Mutating an antibody Fv against a bacterial DUF4437 domain-containing protein

The target is a bacterial DUF4437 domain-containing protein, or possibly one domain of it: MKRVVAHTRELEWVDGPYPGVKMKVFPSDIESGTYTILLDVPPGARLEQHDEPLNEVFYILSGTVTIEGKACTEGTYYFTPAGMSHGPFETQEGCLILVTKFSR

The starting antibody Fv, numbered sequentially along each chain, is: VH: QVQLVESGGGVVQPGRSLRLSCAASGFTFSEFGMHWVRQAPGKGLEWVAIIRWNGSKKYYADSVKGRFTISRDNSKNTLHLQMNSLRAEDTAIYYCARPLQGGSGRGFWAVMAVWGQGTTVTVSS VL: QSVLTQPPSVSEAPRQRVTISCSGSSSNIGGFSVNWYQQFPGKAPKLLIYYDSMRLSGVSDRFSGSKSGTSASLAISGLQSEDEAYYYCAAADSSSNSVVFGGGTKLTVL

Modelled complex:
């Protein structure tokens, strides 16, 4: 595993894991299944509740997302341990989220 | 070394059953969904089935629904495909494949980064 | 009967550039990223491009992917004889809860 330094302007927006969601994918070790992405979630989007096999950190960079009924704004750190259900995620205005998924 | 090894292929008559296995090593198997993909002689790739990392959801191509069952044993790091009521059209090389990334999002598990070398199934009289 | 449409074959001279197209719909390419696989005769497929345009580690920068609307393209520049292979596009599909492939494109280097 190597040190990575990457600026988001060097990355392209691609379609994300859900319809309508765009992402930028930071360089990572693809064999481990661990990754960091920047998610651009459009206004009115709803991402359904689900279980994750990996630990997951959300950090809200801008906008507001409602997670399990709680409004999360810029600066919010949201950690979900592997195997725990989370969501749904909803946003009226749209949001920008840094997401890291990693093994226990 | 991340590796997938398929087994269980063979020659069978139409209407019979066959069970394929895929042994996984070099990664945490229980963190990934798993696919079966097949390729008929001289033809392209055809997606067959996927099973979620914990086995809670399974999806099948229309061509195999009701006849094939995907399953997994996370304690043994194995993926299986039970193929019943085999037809000549099921003749193919069968590959197991692992997604690039763990996770439940459809876009994440659709990228097949690791492939086995395949096991051949021939259905003929 | 592939869900994603690719030309059956393309050909071009060495050192030139070729583009392989992949056409889908709003339920697949329109909403999900496109992946590209290379397959040599007698071998398993190998991932080249994922998330529309990301190259897998070790893949030459002569390979590039792009997407617009419901269509995607794989471009290969500086063609070499070792690029002769079948190339497949793929994406998730929301209408069938599945993964869909193109029919494959045979690349011939003249």
């Amino acid at each position: 595993m190597k040190r990575v330094v990457a600026h988001t302007r060097e990355l392209e927006w691609v379609d994300g894991p859900y319809p309508g969601v765009k992402m930028k994918v930071f360089p990572s070790d693809i064999e481990s299944g661990t990754y960091t992405i920047l998610l651009d979630v459009p206004p009115g989007a709803r991402l359904e509740q689900h279980d994750e096999p990996l630990n997951e950190v959300f950090y809200i960079l801008s906008g507001t997302v409602t997670i399990e009924g709680k409004a999360c704004t810029e600066g919010t750190y949201y950690f979900t341990p592997a195997g725990m259900s989370h969501g749904p995620f909803e946003t009226q205005e749209g949001c920008l989220i840094l997401v890291t998924k990693f093994s226990r | 070394q991340v590796q997938l090894v398929e087994s269980g292929g063979g020659v069978v008559q139409p209407g019979r059953s066959l069970r394929l296995s895929c042994a996984a090593s070099g990664f945490t198997f229980s963190e990934f969904g798993m696919h079966w993909v097949r390729q008929a002689p001289g033809k392209g790739l055809e997606w067959v089935a996927i099973i979620r990392w914990n086995g809670s959801k399974k999806y099948y191509a229309d061509s195999v629904k009701g006849r094939f069952t995907i399953s997994r044993d996370n304690s043994k790091n194995t993926l299986h495909l039970q193929m019943n009521s085999l037809r000549a059209e099921d003749t193919a090389i069968y590959y197991c494949a692992r997604p690039l990334q763990g996770g439940s999002g459809r876009g994440f598990w659709a990228v097949m980064a690791v492939w086995g070398q395949g096991t051949t199934v021939t259905v003929s009289s | 009967q592939s869900v994603l449409t690719q030309p059956p074959s393309v050909s071009e001279a060495p050192r030139q550039r070729v583009t392989i197209s992949c056409s889908g719909s709003s339920s697949n390419i329109g909403g999900f990223s496109v992946n590209w696989y290379q397959q040599f005769p007698g071998k398993a497929p190998k991932l080249l491009i994922y998330y529309d345009s990301m190259r897998l580690s070790g893949v030459s920068d002569r390979f590039s992917g792009s997407k617009s609307g419901t269509s995607a393209s794989l471009a290969i520049s500086g063609l070499q004889s070792e690029d002769e292979a079948y190339y497949y596009c793929a994406a998730a599909d929301s209408s069938s809860n599945s993964v869909v492939f193109g029919g494959g494109t045979k690349l011939t280097v003249l």

Every structure and effect here comes from a computer model's assessment of the interface, not from measurement.

We begin with heavy-chain R106I, in CDR-H3, which is predicted to be beneficial. Arg106 only grazes the target's Pro17, whereas Ile106 makes a backbone-to-backbone hydrogen bond with it. Since that bond does not involve the side chain, the branched isoleucine may help by steadying the loop. Light-chain Met54 also settles against target Val25. This mutant becomes the running best.

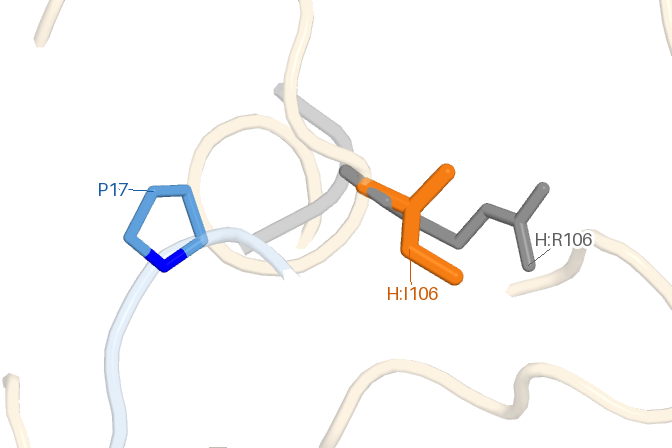
Heavy-chain R106I beside target Pro17, with the old side chain gray, the new one orange and target residues blue. Here and below, any dashes link polar atoms that lie close in one sampled model; the text follows the consensus of the predictions, so the two can differ.

Heavy-chain Q101F+G102F, also in CDR-H3, is expected to reduce affinity. Phe101 keeps the glutamine's packing against target Ile30 and Tyr35, and Phe102 reaches target Pro53, but both positions give up their hydrogen bonds to Tyr35. Heavy-chain Glu31 also loses target Leu54 and Ser103. The added rings apparently do not make up for these losses, and we keep neither.

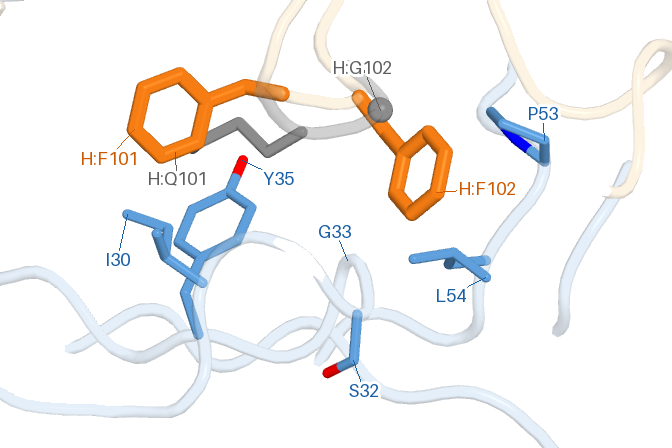
Heavy-chain Q101F+G102F among target Ile30, Tyr35, Pro53 and Leu54.

Heavy-chain G105P + light-chain F32D is predicted to be neutral. In CDR-H3, Pro105 rests on target Pro17, which the glycine only skimmed. In CDR-L1, Phe32 covered target Tyr18 and Pro19, while Asp32 merely brushes Asp15. The pose shifts, and gains and losses may cancel. The running best stands.

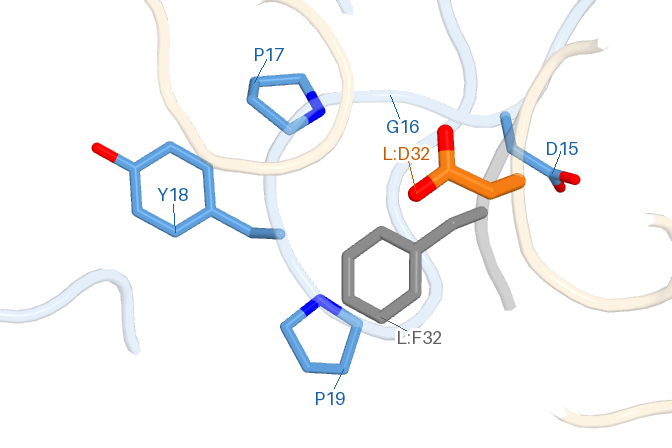
Light-chain F32D beside the target loop from Asp15 to Pro19.

For heavy-chain G103S + light-chain G31A, the prediction is strongly beneficial. Gly103, in CDR-H3, makes only glancing contact with the target, but the serine's hydroxyl can take part in hydrogen bonding, and it now bonds to target Lys101. Ala31, in CDR-L1, remains at the fringe near target Asp15. Heavy-chain Gly102 loses its bond to target Tyr35. The serine offers the more visible explanation, though replacing either glycine could stiffen a loop and neither is tested alone. Both enter the running best.

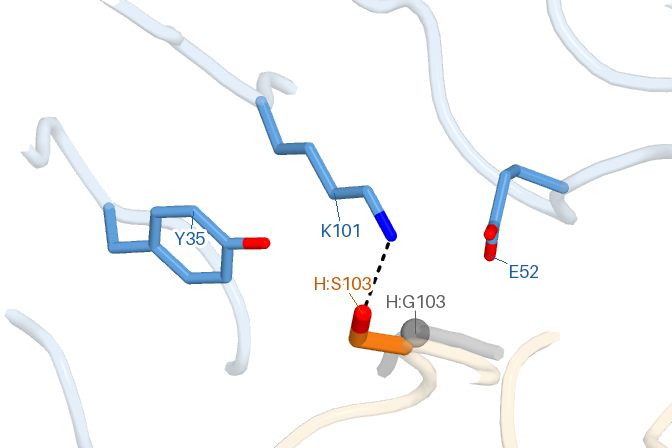
Heavy-chain G103S with target Tyr35, Glu52 and Lys101.

Light-chain A31Y+S94G is predicted to be deleterious. Tyr31 gains packing against target Pro19, while position 94, in CDR-L3, loses its faint contact with that proline. Further away, heavy-chain Ser104 leaves target His50 and heavy-chain Phe108 leaves target Tyr35. A gain at the edge may come at the expense of CDR-H3, and we drop the pair.

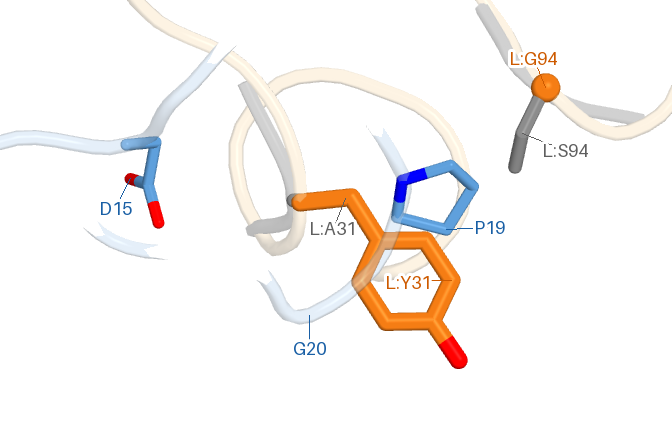
Light-chain A31Y+S94G near target Asp15, Pro19 and Gly20.

With light-chain G30R+L56I, we expect a large reduction in affinity. An arginine in CDR-L1 might pair with target Asp15, but Arg30 engages it no more than the glycine did. In CDR-L2, Leu56 lies against target Glu31; Ile56, which branches closer to the backbone, does not, and neighboring light-chain Ser57 loses its backbone hydrogen bond to that glutamate. This may contribute, but we cannot divide the cost between the mutations. Both are discarded.

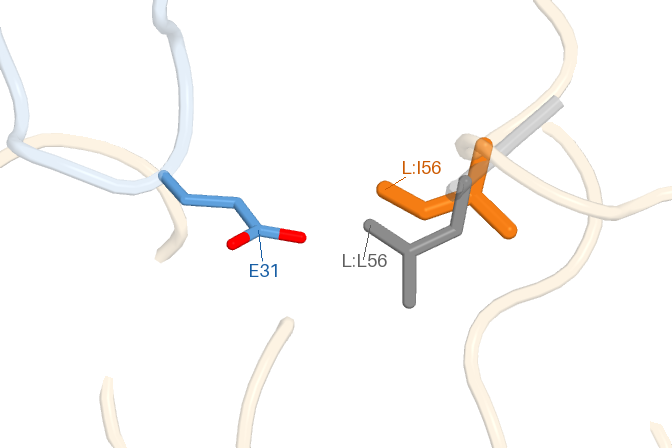
Light-chain L56I beside target Glu31.

Heavy-chain R52G+P99G comes out neutral in the prediction. Arg52, in CDR-H2, forms a salt bridge with target Asp51 and a hydrogen bond to its backbone, and glycine gives up both. Position 99, in CDR-H3, has no stable target contact either way. A new salt bridge from heavy-chain Arg98 to target Glu31 and a backbone bond from heavy-chain Gly102 to target Lys101 may compensate. The running best is unchanged.

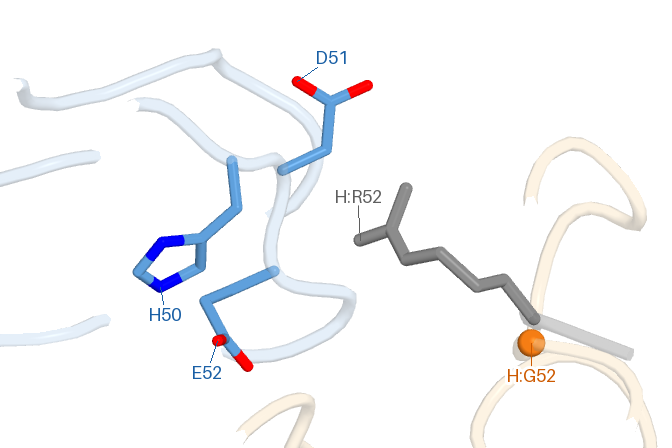
Heavy-chain R52G next to target His50, Asp51 and Glu52.

Heavy-chain R52E is predicted to be deleterious. Like glycine, glutamate loses the arginine's bonds to target Asp51, and heavy-chain Asn54 again lets go of that aspartate. But glutamate also brings negative charge toward target Asp51 and Glu52. Repulsion could explain why it fares worse, although the glycine had a second mutation alongside it. We keep Arg52.

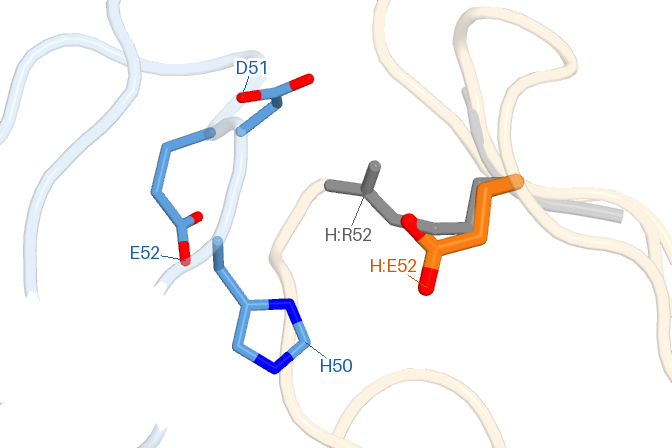
Heavy-chain R52E next to target His50, Asp51 and Glu52.

Heavy-chain G107R + light-chain L56G is expected to reduce affinity sharply. Gly107, in CDR-H3, hydrogen bonds backbone to backbone with target Pro17. Arg107 lies against the proline instead, and that bond disappears, along with the one from heavy-chain Ile106. Gly56, meanwhile, has no side chain to lay against target Glu31. Either loss could matter, and neither mutation is carried forward.

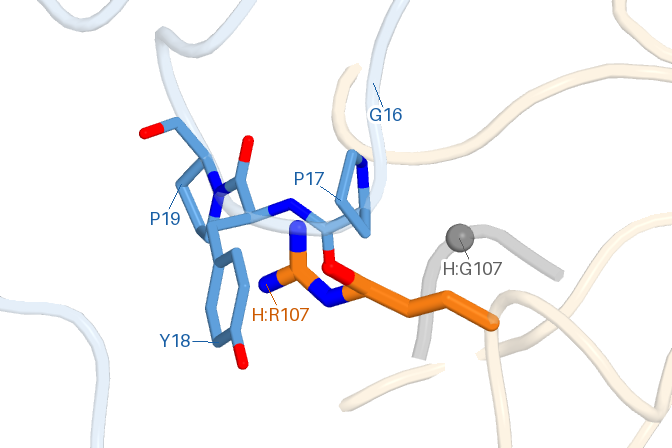
Heavy-chain G107R against the target loop from Gly16 to Pro19.

The prediction for heavy-chain S30R+G107P is strongly deleterious. Position 30, in CDR-H1, stays peripheral near target Pro53. Pro107 packs against target Gly16, Pro17 and Met23, but proline has no backbone NH to donate, and the glycine's hydrogen bond to Pro17 is gone. Extra packing seems a poor substitute, so we set this mutant aside.

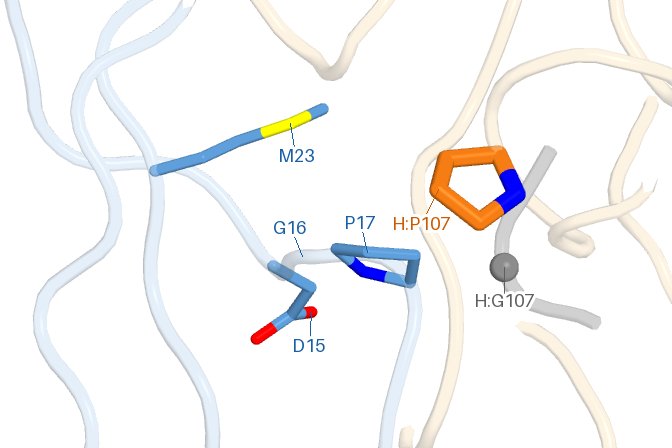
Heavy-chain G107P with target Asp15, Gly16, Pro17 and Met23.

Heavy-chain G107S, on its own, is expected to reduce affinity greatly. Even this small side chain loses the backbone bond, leaving only slight contact with target Gly16 and Pro17. Here the cost belongs to position 107 alone. Arginine, proline and serine all break the same bond, which suggests that the loop needs a close approach or a backbone conformation that only glycine readily allows. Gly107 stays.

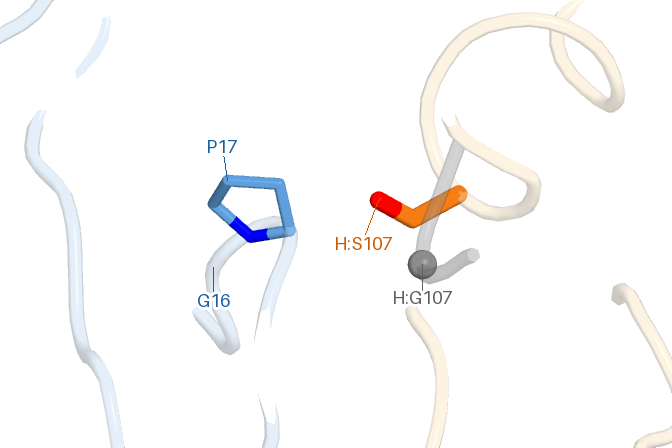
Heavy-chain G107S beside target Gly16 and Pro17.

Heavy-chain F108Y + light-chain Y51L is predicted to be strongly deleterious. Phe108, in CDR-H3, and Tyr51, in CDR-L2, both press on target Met23, and neither replacement does. Tyr108 retains target Pro17 and Tyr35, and Leu51 retains target Val25, but light-chain Met54 slips off that valine. This greasy patch may be poorly suited to an added hydroxyl, a smaller side chain, or both. We keep the original rings.

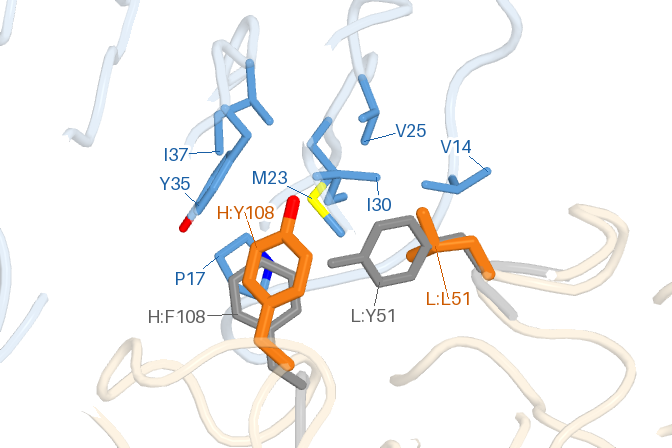
Heavy-chain F108Y + light-chain Y51L around target Pro17, Met23, Val25 and Tyr35.

Heavy-chain G105D is expected to reduce affinity. Where the glycine hardly meets the target, Asp105 packs against Pro17 and Tyr18, hydrogen bonds to Tyr18 and His50, and forms a salt bridge with Lys101. Yet it also sits near the negative charge of target Glu52, while heavy-chain Ser103 loses its bond to Lys101 and heavy-chain Ser104 its bond to His50. The aspartate probably competes for partners that were already satisfied, and pays for repulsion too. It is not kept.

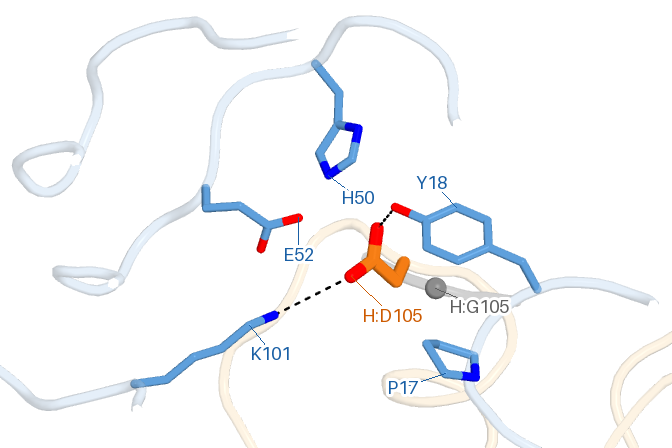
Heavy-chain G105D among target Pro17, Tyr18, His50, Glu52 and Lys101.

Light-chain S33P+M54L is strongly deleterious in the prediction. Beforehand, Ser33 in CDR-L1 sits loosely by target Asp15, and Met54 in CDR-L2 rests on target Val25. The mutant cannot be placed on the target with confidence, so contacts cannot explain the result. Proline might distort CDR-L1, but that is a guess. The running best holds.

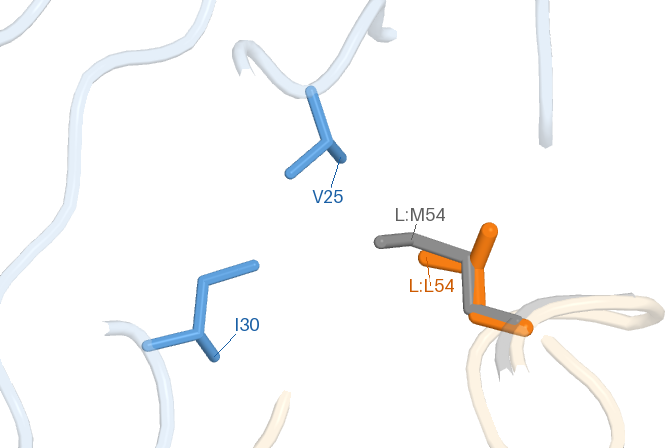
Light-chain M54L, laid onto the earlier design's pose, near target Val25 and Ile30.

Light-chain S53Y+S94Y is expected to enhance affinity. Ser53, in CDR-L2, has no lasting target contact, whereas Tyr53 lies against target Glu12 and Val14 and hydrogen bonds to the Glu12 backbone. In CDR-L3, Tyr94 packs on target Pro19, which the serine only grazed, and aromatic rings are good partners for proline. Heavy-chain Ser104 loses target His50, so that contact is apparently dispensable. The tyrosines seem to extend the interface onto surface the serines left uncovered, and together they join the running best.

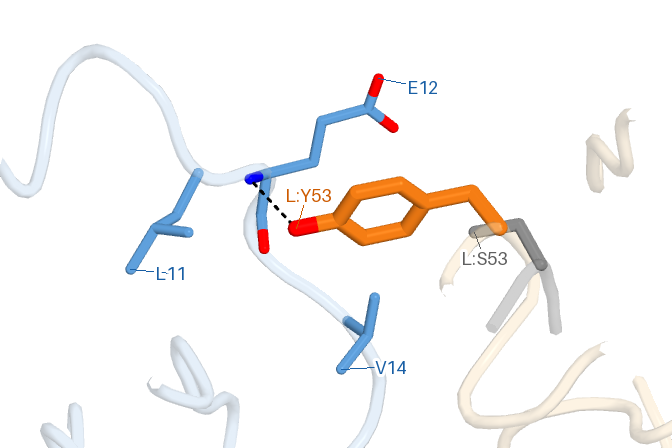
Light-chain S53Y beside target Leu11, Glu12 and Val14.

Heavy-chain S103N + light-chain G30D is predicted to reduce affinity substantially. In the running best, Ser103 hydrogen bonds to target Tyr35 and Lys101; the longer asparagine keeps only Tyr35. Asp30 remains marginal near target Asp15, where another negative charge is unlikely to help. The pose shifts, and heavy-chain Ile106 loses its backbone bond to target Pro17. Either mutation could be responsible, and we take neither.

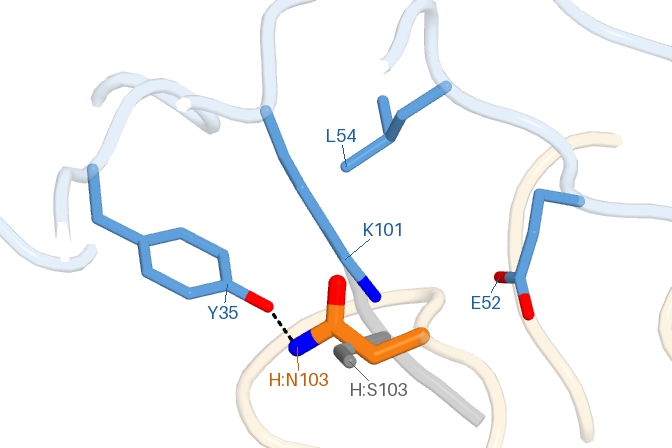
Heavy-chain S103N with target Tyr35, Glu52, Leu54 and Lys101.

The best design overall therefore carries heavy-chain G103S+R106I and light-chain G31A+S53Y+S94Y. Its modelled interface is confident, and it is predicted to be a large improvement on the start. Its sequence is: VH: QVQLVESGGGVVQPGRSLRLSCAASGFTFSEFGMHWVRQAPGKGLEWVAIIRWNGSKKYYADSVKGRFTISRDNSKNTLHLQMNSLRAEDTAIYYCARPLQGSSGIGFWAVMAVWGQGTTVTVSS VL: QSVLTQPPSVSEAPRQRVTISCSGSSSNIGAFSVNWYQQFPGKAPKLLIYYDYMRLSGVSDRFSGSKSGTSASLAISGLQSEDEAYYYCAAADYSSNSVVFGGGTKLTVL

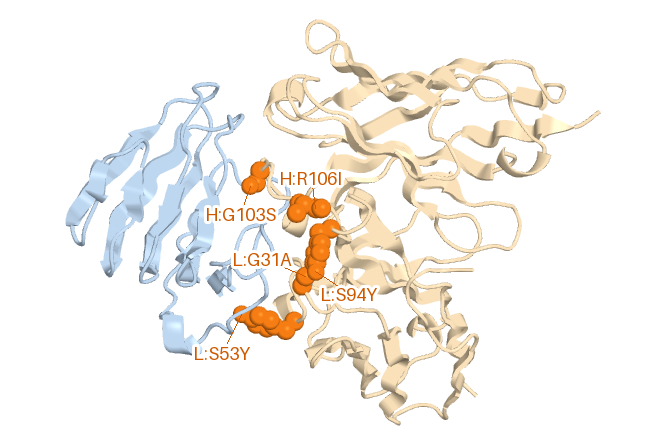
The whole final complex, with the target pale blue, the binder pale orange and the side chains that differ from the start as orange spheres.

So what does this target want? The predictions favor a CDR-H3 whose backbone bonds to target Pro17, with isoleucine at heavy-chain 106 and, most clearly, glycine at 107. They favor a small hydroxyl at heavy-chain 103, reaching target Tyr35 and Lys101, and the aromatic pair of heavy-chain Phe108 and light-chain Tyr51 over target Met23. Around this center, they favor light-chain Tyr53 against target Glu12 and Val14, and light-chain Tyr94 against target Pro19. Light-chain Met54 on target Val25 and light-chain Leu56 are safest left alone, though that evidence comes only from paired mutations. Arginine at heavy-chain 52 suits target Asp51 but may not be essential.

The predictions disfavor replacing heavy-chain Gly107, placing acidic residues at heavy-chain 52 or 105 near the target's Asp51 and Glu52, and putting phenylalanines at both heavy-chain 101 and 102. Above all, they favor new contacts that leave the backbone bonds to Pro17 and the serine's bond to Lys101 intact.